# Reading a minibinder's interface with bacterial lysozyme, mutation by mutation

Our target is a bacterial lysozyme: MTEALMNRIKAQLVRHEGLRLKPYRCTAGKLTIGIGRNLDDRGISQKEAYMLLENDIQNCEKQLMDEIPEVYNKLDEVRQSVLLNMCFNLGIQGLLEFKNTLAFIGTGDWERAANGMLASKWAKQVGMRAIELSELMRKGK

Our starting design is a helical minibinder of 86 residues: MEEVKEQLEEVKRLEKEAEELPDESPEKIEKFVEFLDAARKLNRDALLNNSPEEIKEWLKKELPGAAMVLEELVEEELEEIKEENQ

Backbone model:
Amino acid sequence: MTEALMNRIKAQLVRHEGLRLKPYRCTAGKLTIGIGRNLDDRGISQKEAYMLLENDIQNCEKQLMDEIPEVYNKLDEVRQSVLLNMCFNLGIQGLLEFKNTLAFIGTGDWERAANGMLASKWAKQVGMRAIELSELMRKGK
Amino acid sequence: MEEVKEQLEEVKRLEKEAEELPDESPEKIEKFVEFLDAARKLNRDALLNNSPEEIKEWLKKELPGAAMVLEELVEEELEEIKEENQ
């Protein structure tokens, strides 16, 4: 496979298959996305799954830096991972509803931040995920 | 468990009061801290005469909505006791 052939076939397939960023059903009734990717029969590969994950984490970090840069940028990496994980799970708008919890994080009141996380309906819904994340927030390790 | 039954009733009351408050209200967070503090004291006293497994099963039956948090607090209290005894 040469680079020239790769670029030629990419351009052909985008024209023939189209680019669809939301799931749709092809004429055979198969769940499909992107440039003709049959999800029902092929799904995604492990390599593709990690590519999607990296993009989604980078998008979460961008949203955190756009919305709460003074809180996020001042944190150690362990506590940054807590906010990234919560953003990934809840979406940025869901995370921003944690107003008092985020205020405790911003002032370094780790105990109250962790307790605020555990007191939420989110914590009841996700169970052990909230316990683990609250301990990382409380301890920083 | 008979020795800590009054503490359990306090823990149940505090859980209910916290659940009745809106998420992210300062009052809910503070009530939840009161609940956690009461639960830690309950666990410490219960560990004097009961195994961690017995306490966890008891808490799961008595407070199923908070069982996961309460079981984790049993393990934390065990670790604190170990550190105190070195």

The site on the lysozyme is mostly helical. We will keep returning to three stretches of it: Glu97 to Phe104, Arg112 to Lys124, and Gly127 to Lys139. The binder faces them with helices 1, 2 and 4, and with the loop joining its first two helices.

Every structure and outcome here comes from computation, with nothing measured at the bench. At each step we mutate the best design so far, which we call the reference, and compare the result with it.

## Step 1: E24Y+F32Y

We begin by putting two tyrosines into the binder. Glu24, in the loop, hydrogen-bonds to the target's backbone at Lys99, Asn100 and Thr101, and rests against Phe98. Phe32, on helix 2, lies on the target's Leu118 and Ala119.

The pair scores far below the reference, and no reliable complex is predicted. Lost hydrogen bonds or an ill-fitting hydroxyl could be responsible, but we cannot separate the two mutations.

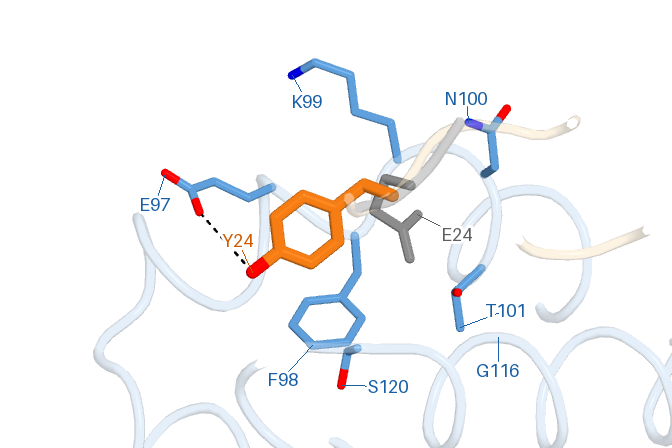
E24Y beside target residues Glu97 to Thr101, with the old side chain in gray, the new one in orange and the target's residues in blue. These views use one predicted model apiece and draw its polar contacts as dashes; only those that persist from model to model count as bonds in the text.

## Step 2: D23L

Next door in the binder's loop, Asp23 touches the target's Ser120 and Lys121 and hydrogen-bonds to the Lys121 backbone. We make it a leucine.

Computed binding goes down sharply, leaving no dependable arrangement to inspect. Leucine branches much as aspartate does but has no charge or polar atoms in its side chain, so shape alone is probably not enough here.

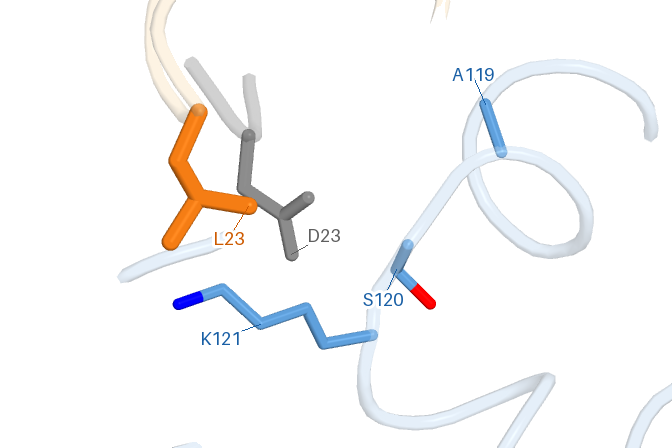
D23L laid onto the earlier design's pose, near target Ala119, Ser120 and Lys121.

## Step 3: F32L

Now we change the binder's Phe32 alone, replacing the ring that covers target Leu118 and Ala119 with a leucine.

This is expected to reduce affinity greatly, and the binder can no longer be placed with confidence. Since leucine is also hydrophobic, the likely loss is the reach and broad, flat face of the ring.

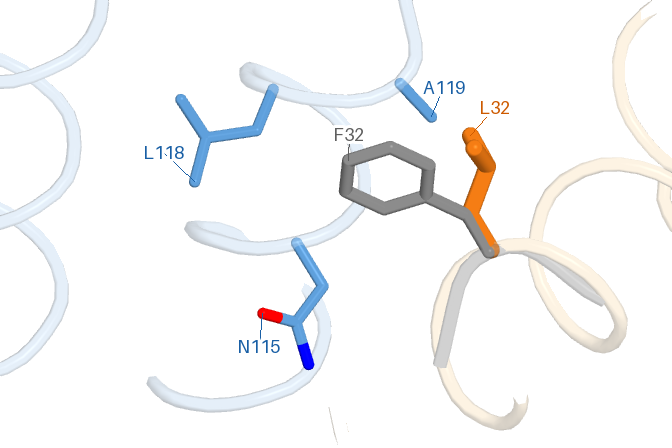
F32L superimposed on the earlier pose, with target Asn115, Leu118 and Ala119.

## Step 4: E24S+V33Y

Here the binder's Glu24, with its hydrogen bonds to target Lys99 through Thr101, becomes serine. Val33, which touches target Asn115 from helix 2, becomes tyrosine.

The variant scores far below the reference and has no convincing docked position. Serine may be too short, or tyrosine too bulky; either could account for the result.

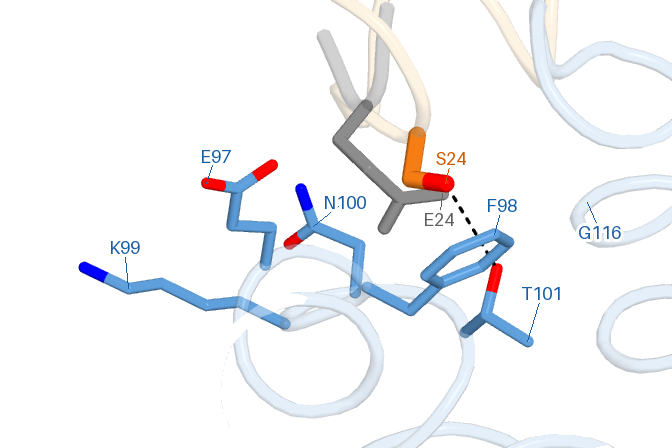
E24S among target residues Glu97 to Thr101 and Gly116.

## Step 5: E24N

We stay with the binder's Glu24, whose carboxylate meets the target backbone around Asn100, and try the shorter, neutral asparagine.

Computed binding goes up, and E24N becomes part of the reference. Asn24 still rests on target Phe98 and keeps the hydrogen bond from its own backbone to Asn100, but trades its other hydrogen bonds for one to the Glu97 backbone. Elsewhere, binder Pro26 settles against target Asn100, while binder Glu30 loses its salt bridge to target Arg112. The contacts do not clearly explain the gain, though a shorter side chain may seat the loop more comfortably.

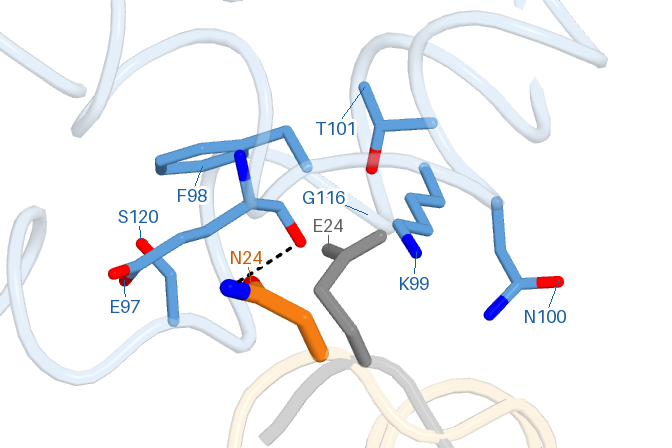
E24N with target residues Glu97 to Thr101, Gly116 and Ser120.

## Step 6: D23T+F32Y

Threonine now replaces the binder's Asp23, beside target Ser120 and Lys121, and tyrosine replaces Phe32, over target Leu118 and Ala119.

Together they are expected to reduce affinity by a large margin, and no trustworthy complex emerges. F32Y has now appeared in two poor variants, but never alone, so we cannot pin the loss on its hydroxyl.

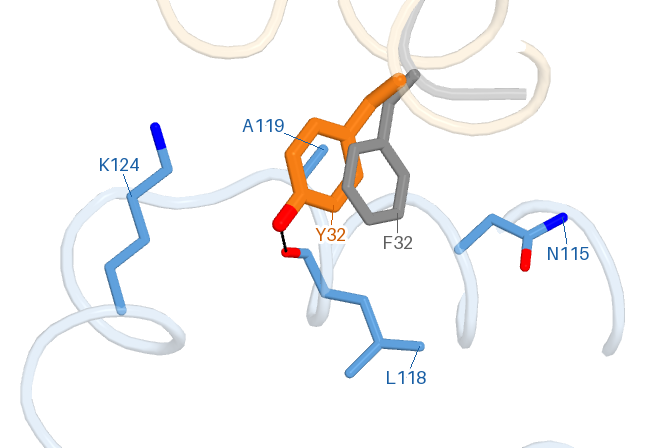
F32Y near target Asn115, Leu118, Ala119 and Lys124.

## Step 7: D23K

What happens if we reverse a charge? The binder's Asp23, hydrogen-bonded to the backbone of target Lys121, becomes a lysine itself.

The design scores far below the reference, with its placement uncertain. Lysine's side chain cannot accept a hydrogen bond as a carboxylate can, and repulsion from the target's lysine may add to the cost.

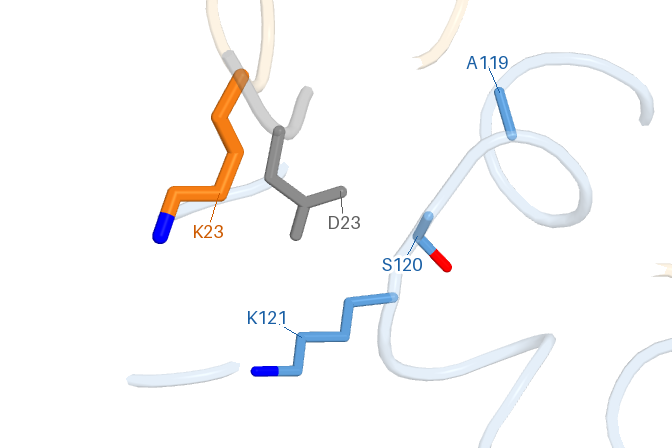
D23K next to target Ala119, Ser120 and Lys121.

## Step 8: D23Y

At the same binder position, against target Ser120 and Lys121, we swap aspartate for tyrosine, a large ring tipped with a hydroxyl.

Computed binding goes down steeply, again without a credible complex. A polar tip apparently does not suffice: what leucine, lysine and tyrosine all lack is the acidic group.

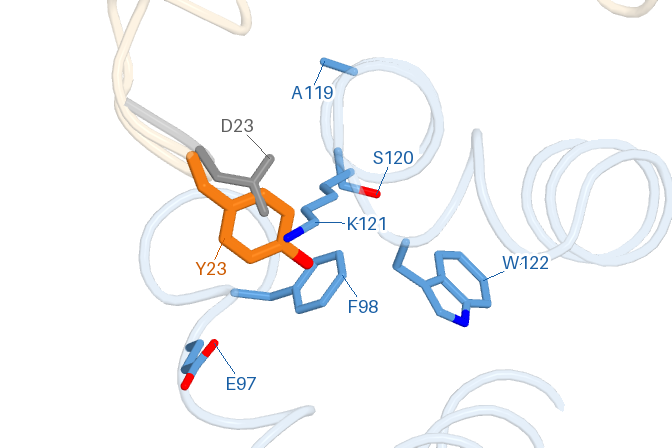
D23Y laid onto the earlier pose, with target Glu97, Phe98 and Ala119 to Trp122.

## Step 9: I29W+F32I

This step redistributes bulk along the binder's helix 2. Ile29, lying over target Gly116, grows to tryptophan, while Phe32, on target Leu118 and Ala119, shrinks to isoleucine.

We get a design that scores far below the reference and cannot be docked reliably. Tryptophan may crowd the close approach that glycine allows, although step 3 suggests that losing the phenyl ring could be enough.

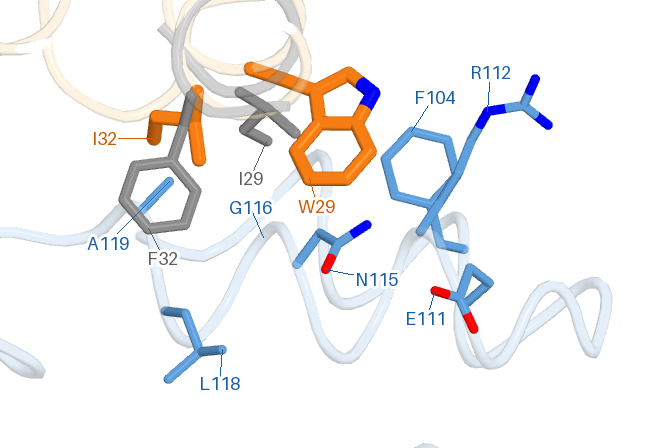
I29W+F32I superimposed on the earlier pose, with target residues including Phe104, Gly116, Leu118 and Ala119.

## Step 10: E72F

Let's move to helix 4, where the binder's Glu72 leans on target Ile131. We replace it with phenylalanine.

The variant scores far above the reference and takes its place. Phe72 contacts both Ile131 and Glu135 of the target, and binder Glu15 picks up a salt bridge to target Lys124. There are two plausible benefits: a hydrophobic ring suits isoleucine better than a charged group does, and a negative charge disappears from the neighborhood of Glu135.

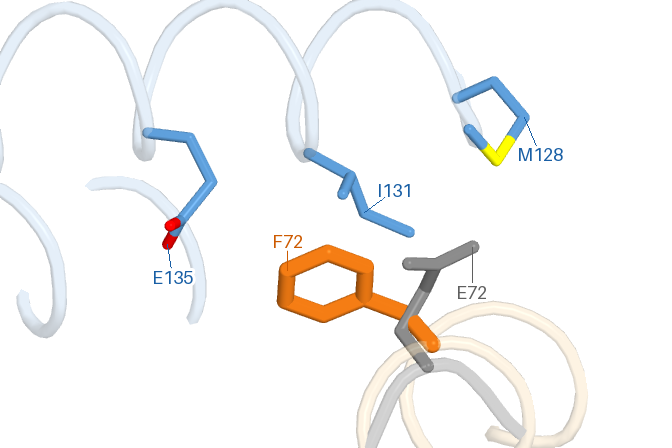
E72F facing target Met128, Ile131 and Glu135.

## Step 11: F32L

With Asn24 and Phe72 in the binder, we again put leucine in place of Phe32, the contact for target Leu118 and Ala119.

Computed binding goes down heavily, and no well-defined complex remains. The gains elsewhere do not seem to make this ring dispensable.

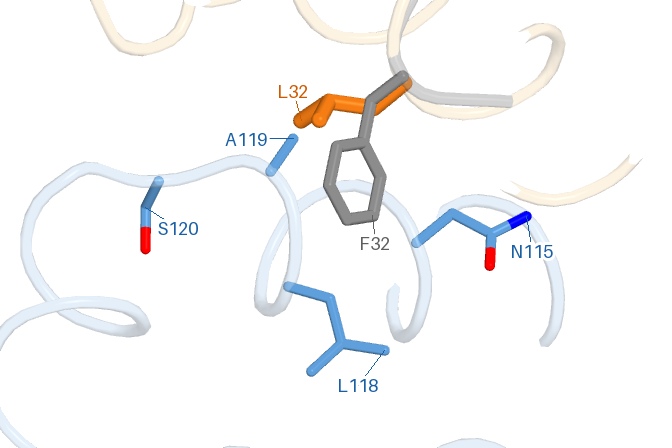
F32L laid onto the earlier pose, beside target Asn115 and Leu118 to Ser120.

## Step 12: N24Y+L36H

The binder's Asn24, which bonds to the target's Glu97 backbone and touches Phe98, becomes tyrosine. Leu36, on helix 2 and only grazing target Asn115, becomes histidine.

This pair scores far below the reference, although we do have a complex to examine. Tyr24 hydrogen-bonds to target Glu97 and lies against Phe98, while His36 touches target Asn115 and hydrogen-bonds to Arg138. Meanwhile binder Asp23 loses contact with target Ser120, and target Lys124 loses its salt bridge with binder Glu15 and its packing with Glu19. Perhaps the new side chains shift the binder out of its best fit. Notice that new contacts do not guarantee a better design.

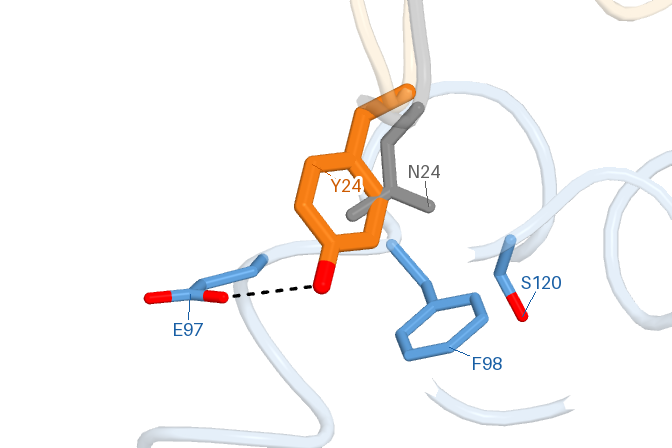
N24Y with target Glu97, Phe98 and Ser120.

## Step 13: N24D+E30D

Now we introduce two aspartates. One replaces the binder's Asn24, beside target Glu97 and Phe98. The other replaces Glu30 on helix 2, which currently has no consistent partner.

The combination is expected to enhance affinity, and we carry both forward. Asp24 hydrogen-bonds to the target backbone at Lys99, Asn100 and Thr101, and to the Thr101 side chain. Binder Ile29 also gains contact with target Asn115, while Asp30 remains unengaged. Aspartate seems to combine glutamate's hydrogen bonding with asparagine's compactness, which points to position 24, but this step does not isolate it.

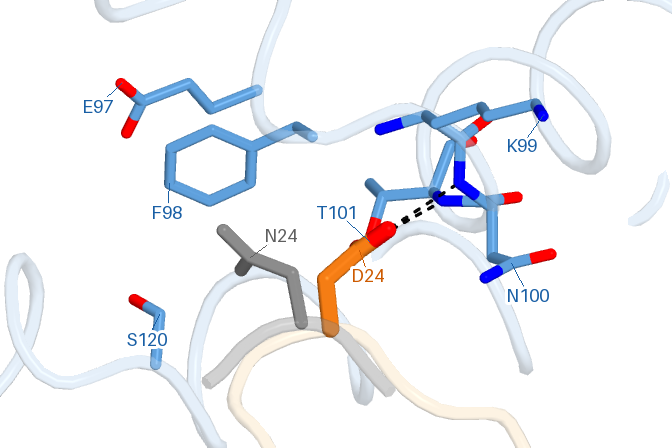
N24D alongside target residues Glu97 to Thr101 and Ser120.

## Step 14: D23E+V33G

We lengthen the binder's Asp23, at target Ser120 and Lys121, to glutamate. We also remove the side chain of Val33, which rests on target Asn115.

Computed binding goes up, giving us a new reference. Glu23 keeps aspartate's contacts, consistent with a need for a carboxylate here, and Gly33 hardly reaches Asn115. Target Arg112 now touches binder Ile29 and forms a salt bridge with Asp30. There are apparent costs too: target Lys124 loses some contact with helix 1, binder Lys28 loses a hydrogen bond to the target's Ala119 backbone, and binder Arg40 nears the like-charged target Arg138. The binder may have settled slightly differently, and the credit belongs to the pair.

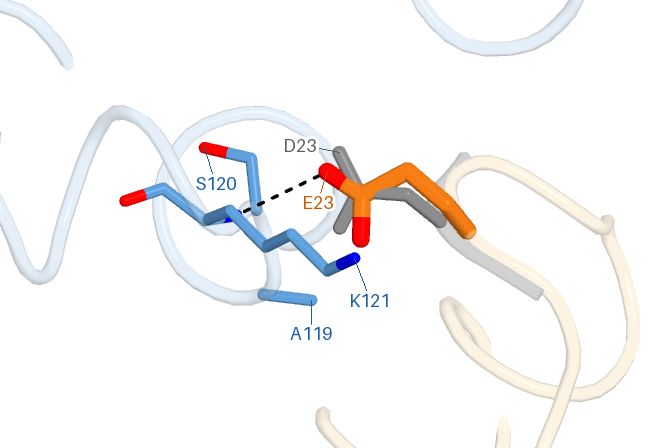
D23E against target Ala119, Ser120 and Lys121.

## Step 15: P26E+M68E

Two binder residues become glutamate. Pro26, early in helix 2, touches target Asn100, and Met68, on helix 4, covers target Gly127, Met128 and Ile131.

The result scores about level with the reference, so neither mutation is kept. Glu26 contacts target Phe104 and forms a salt bridge with Arg112, whereas Glu68 only skims the patch methionine covered. A gain and a loss may cancel, or both may be small.

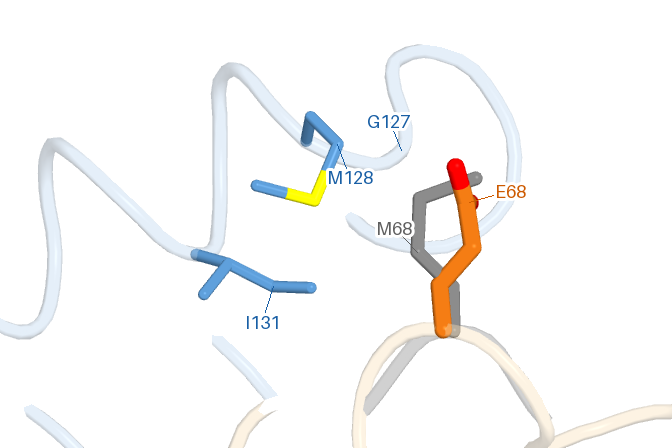
M68E opposite target Gly127, Met128 and Ile131.

## Step 16: E19V

On helix 1, the binder's Glu19 forms a salt bridge with target Lys124. We substitute valine.

Computed binding is essentially unchanged, and the reference keeps its glutamate. Val19 merely brushes Lys124, so the salt bridge probably contributes little, as is common when water competes for both charges.

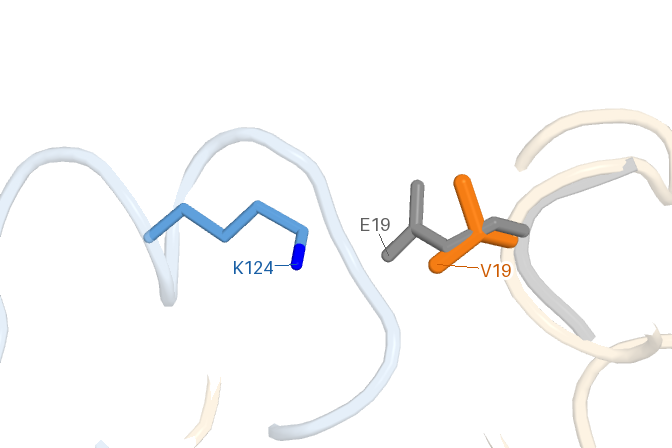
E19V near target Lys124.

## The design with D23E+E24D+E30D+V33G+E72F

The best design overall is the one from step 14. It scores far above the start, and its interface is predicted with confidence.

Here is its sequence: MEEVKEQLEEVKRLEKEAEELPEDSPEKIDKFGEFLDAARKLNRDALLNNSPEEIKEWLKKELPGAAMVLEFLVEEELEEIKEENQ

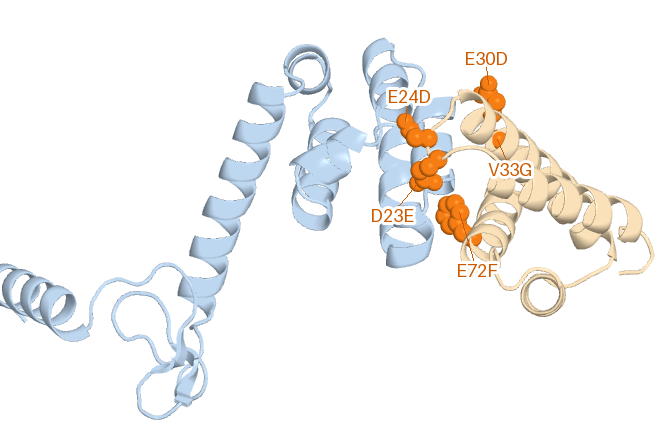
The whole final complex, with the target in pale blue, the binder in pale orange and the side chains that differ from the start as orange spheres.

So what does this lysozyme want from a binder? The predictions favor two carboxylates in the binder's loop, both addressing the target's backbone. Position 23 takes aspartate or glutamate, facing target Lys121. At position 24, asparagine scores above glutamate, and the best design uses aspartate to engage target Lys99 through Thr101.

They also favor two phenylalanines: one at binder position 32, over target Leu118 and Ala119, and one at 72, against target Ile131. Binder Ile29 and Met68 supply further hydrophobic contact, though neither is tested alone. The salt bridge from binder position 19 looks optional, and position 33 can do without a side chain, at least alongside Glu23.

The clearest things to avoid, by these predictions, are a non-acidic residue at binder position 23 and a smaller aliphatic one at 32. Bulky aromatics at 24, 29 and 33, and tyrosine at 32, also deserve caution, although we see them only in pairs of mutations.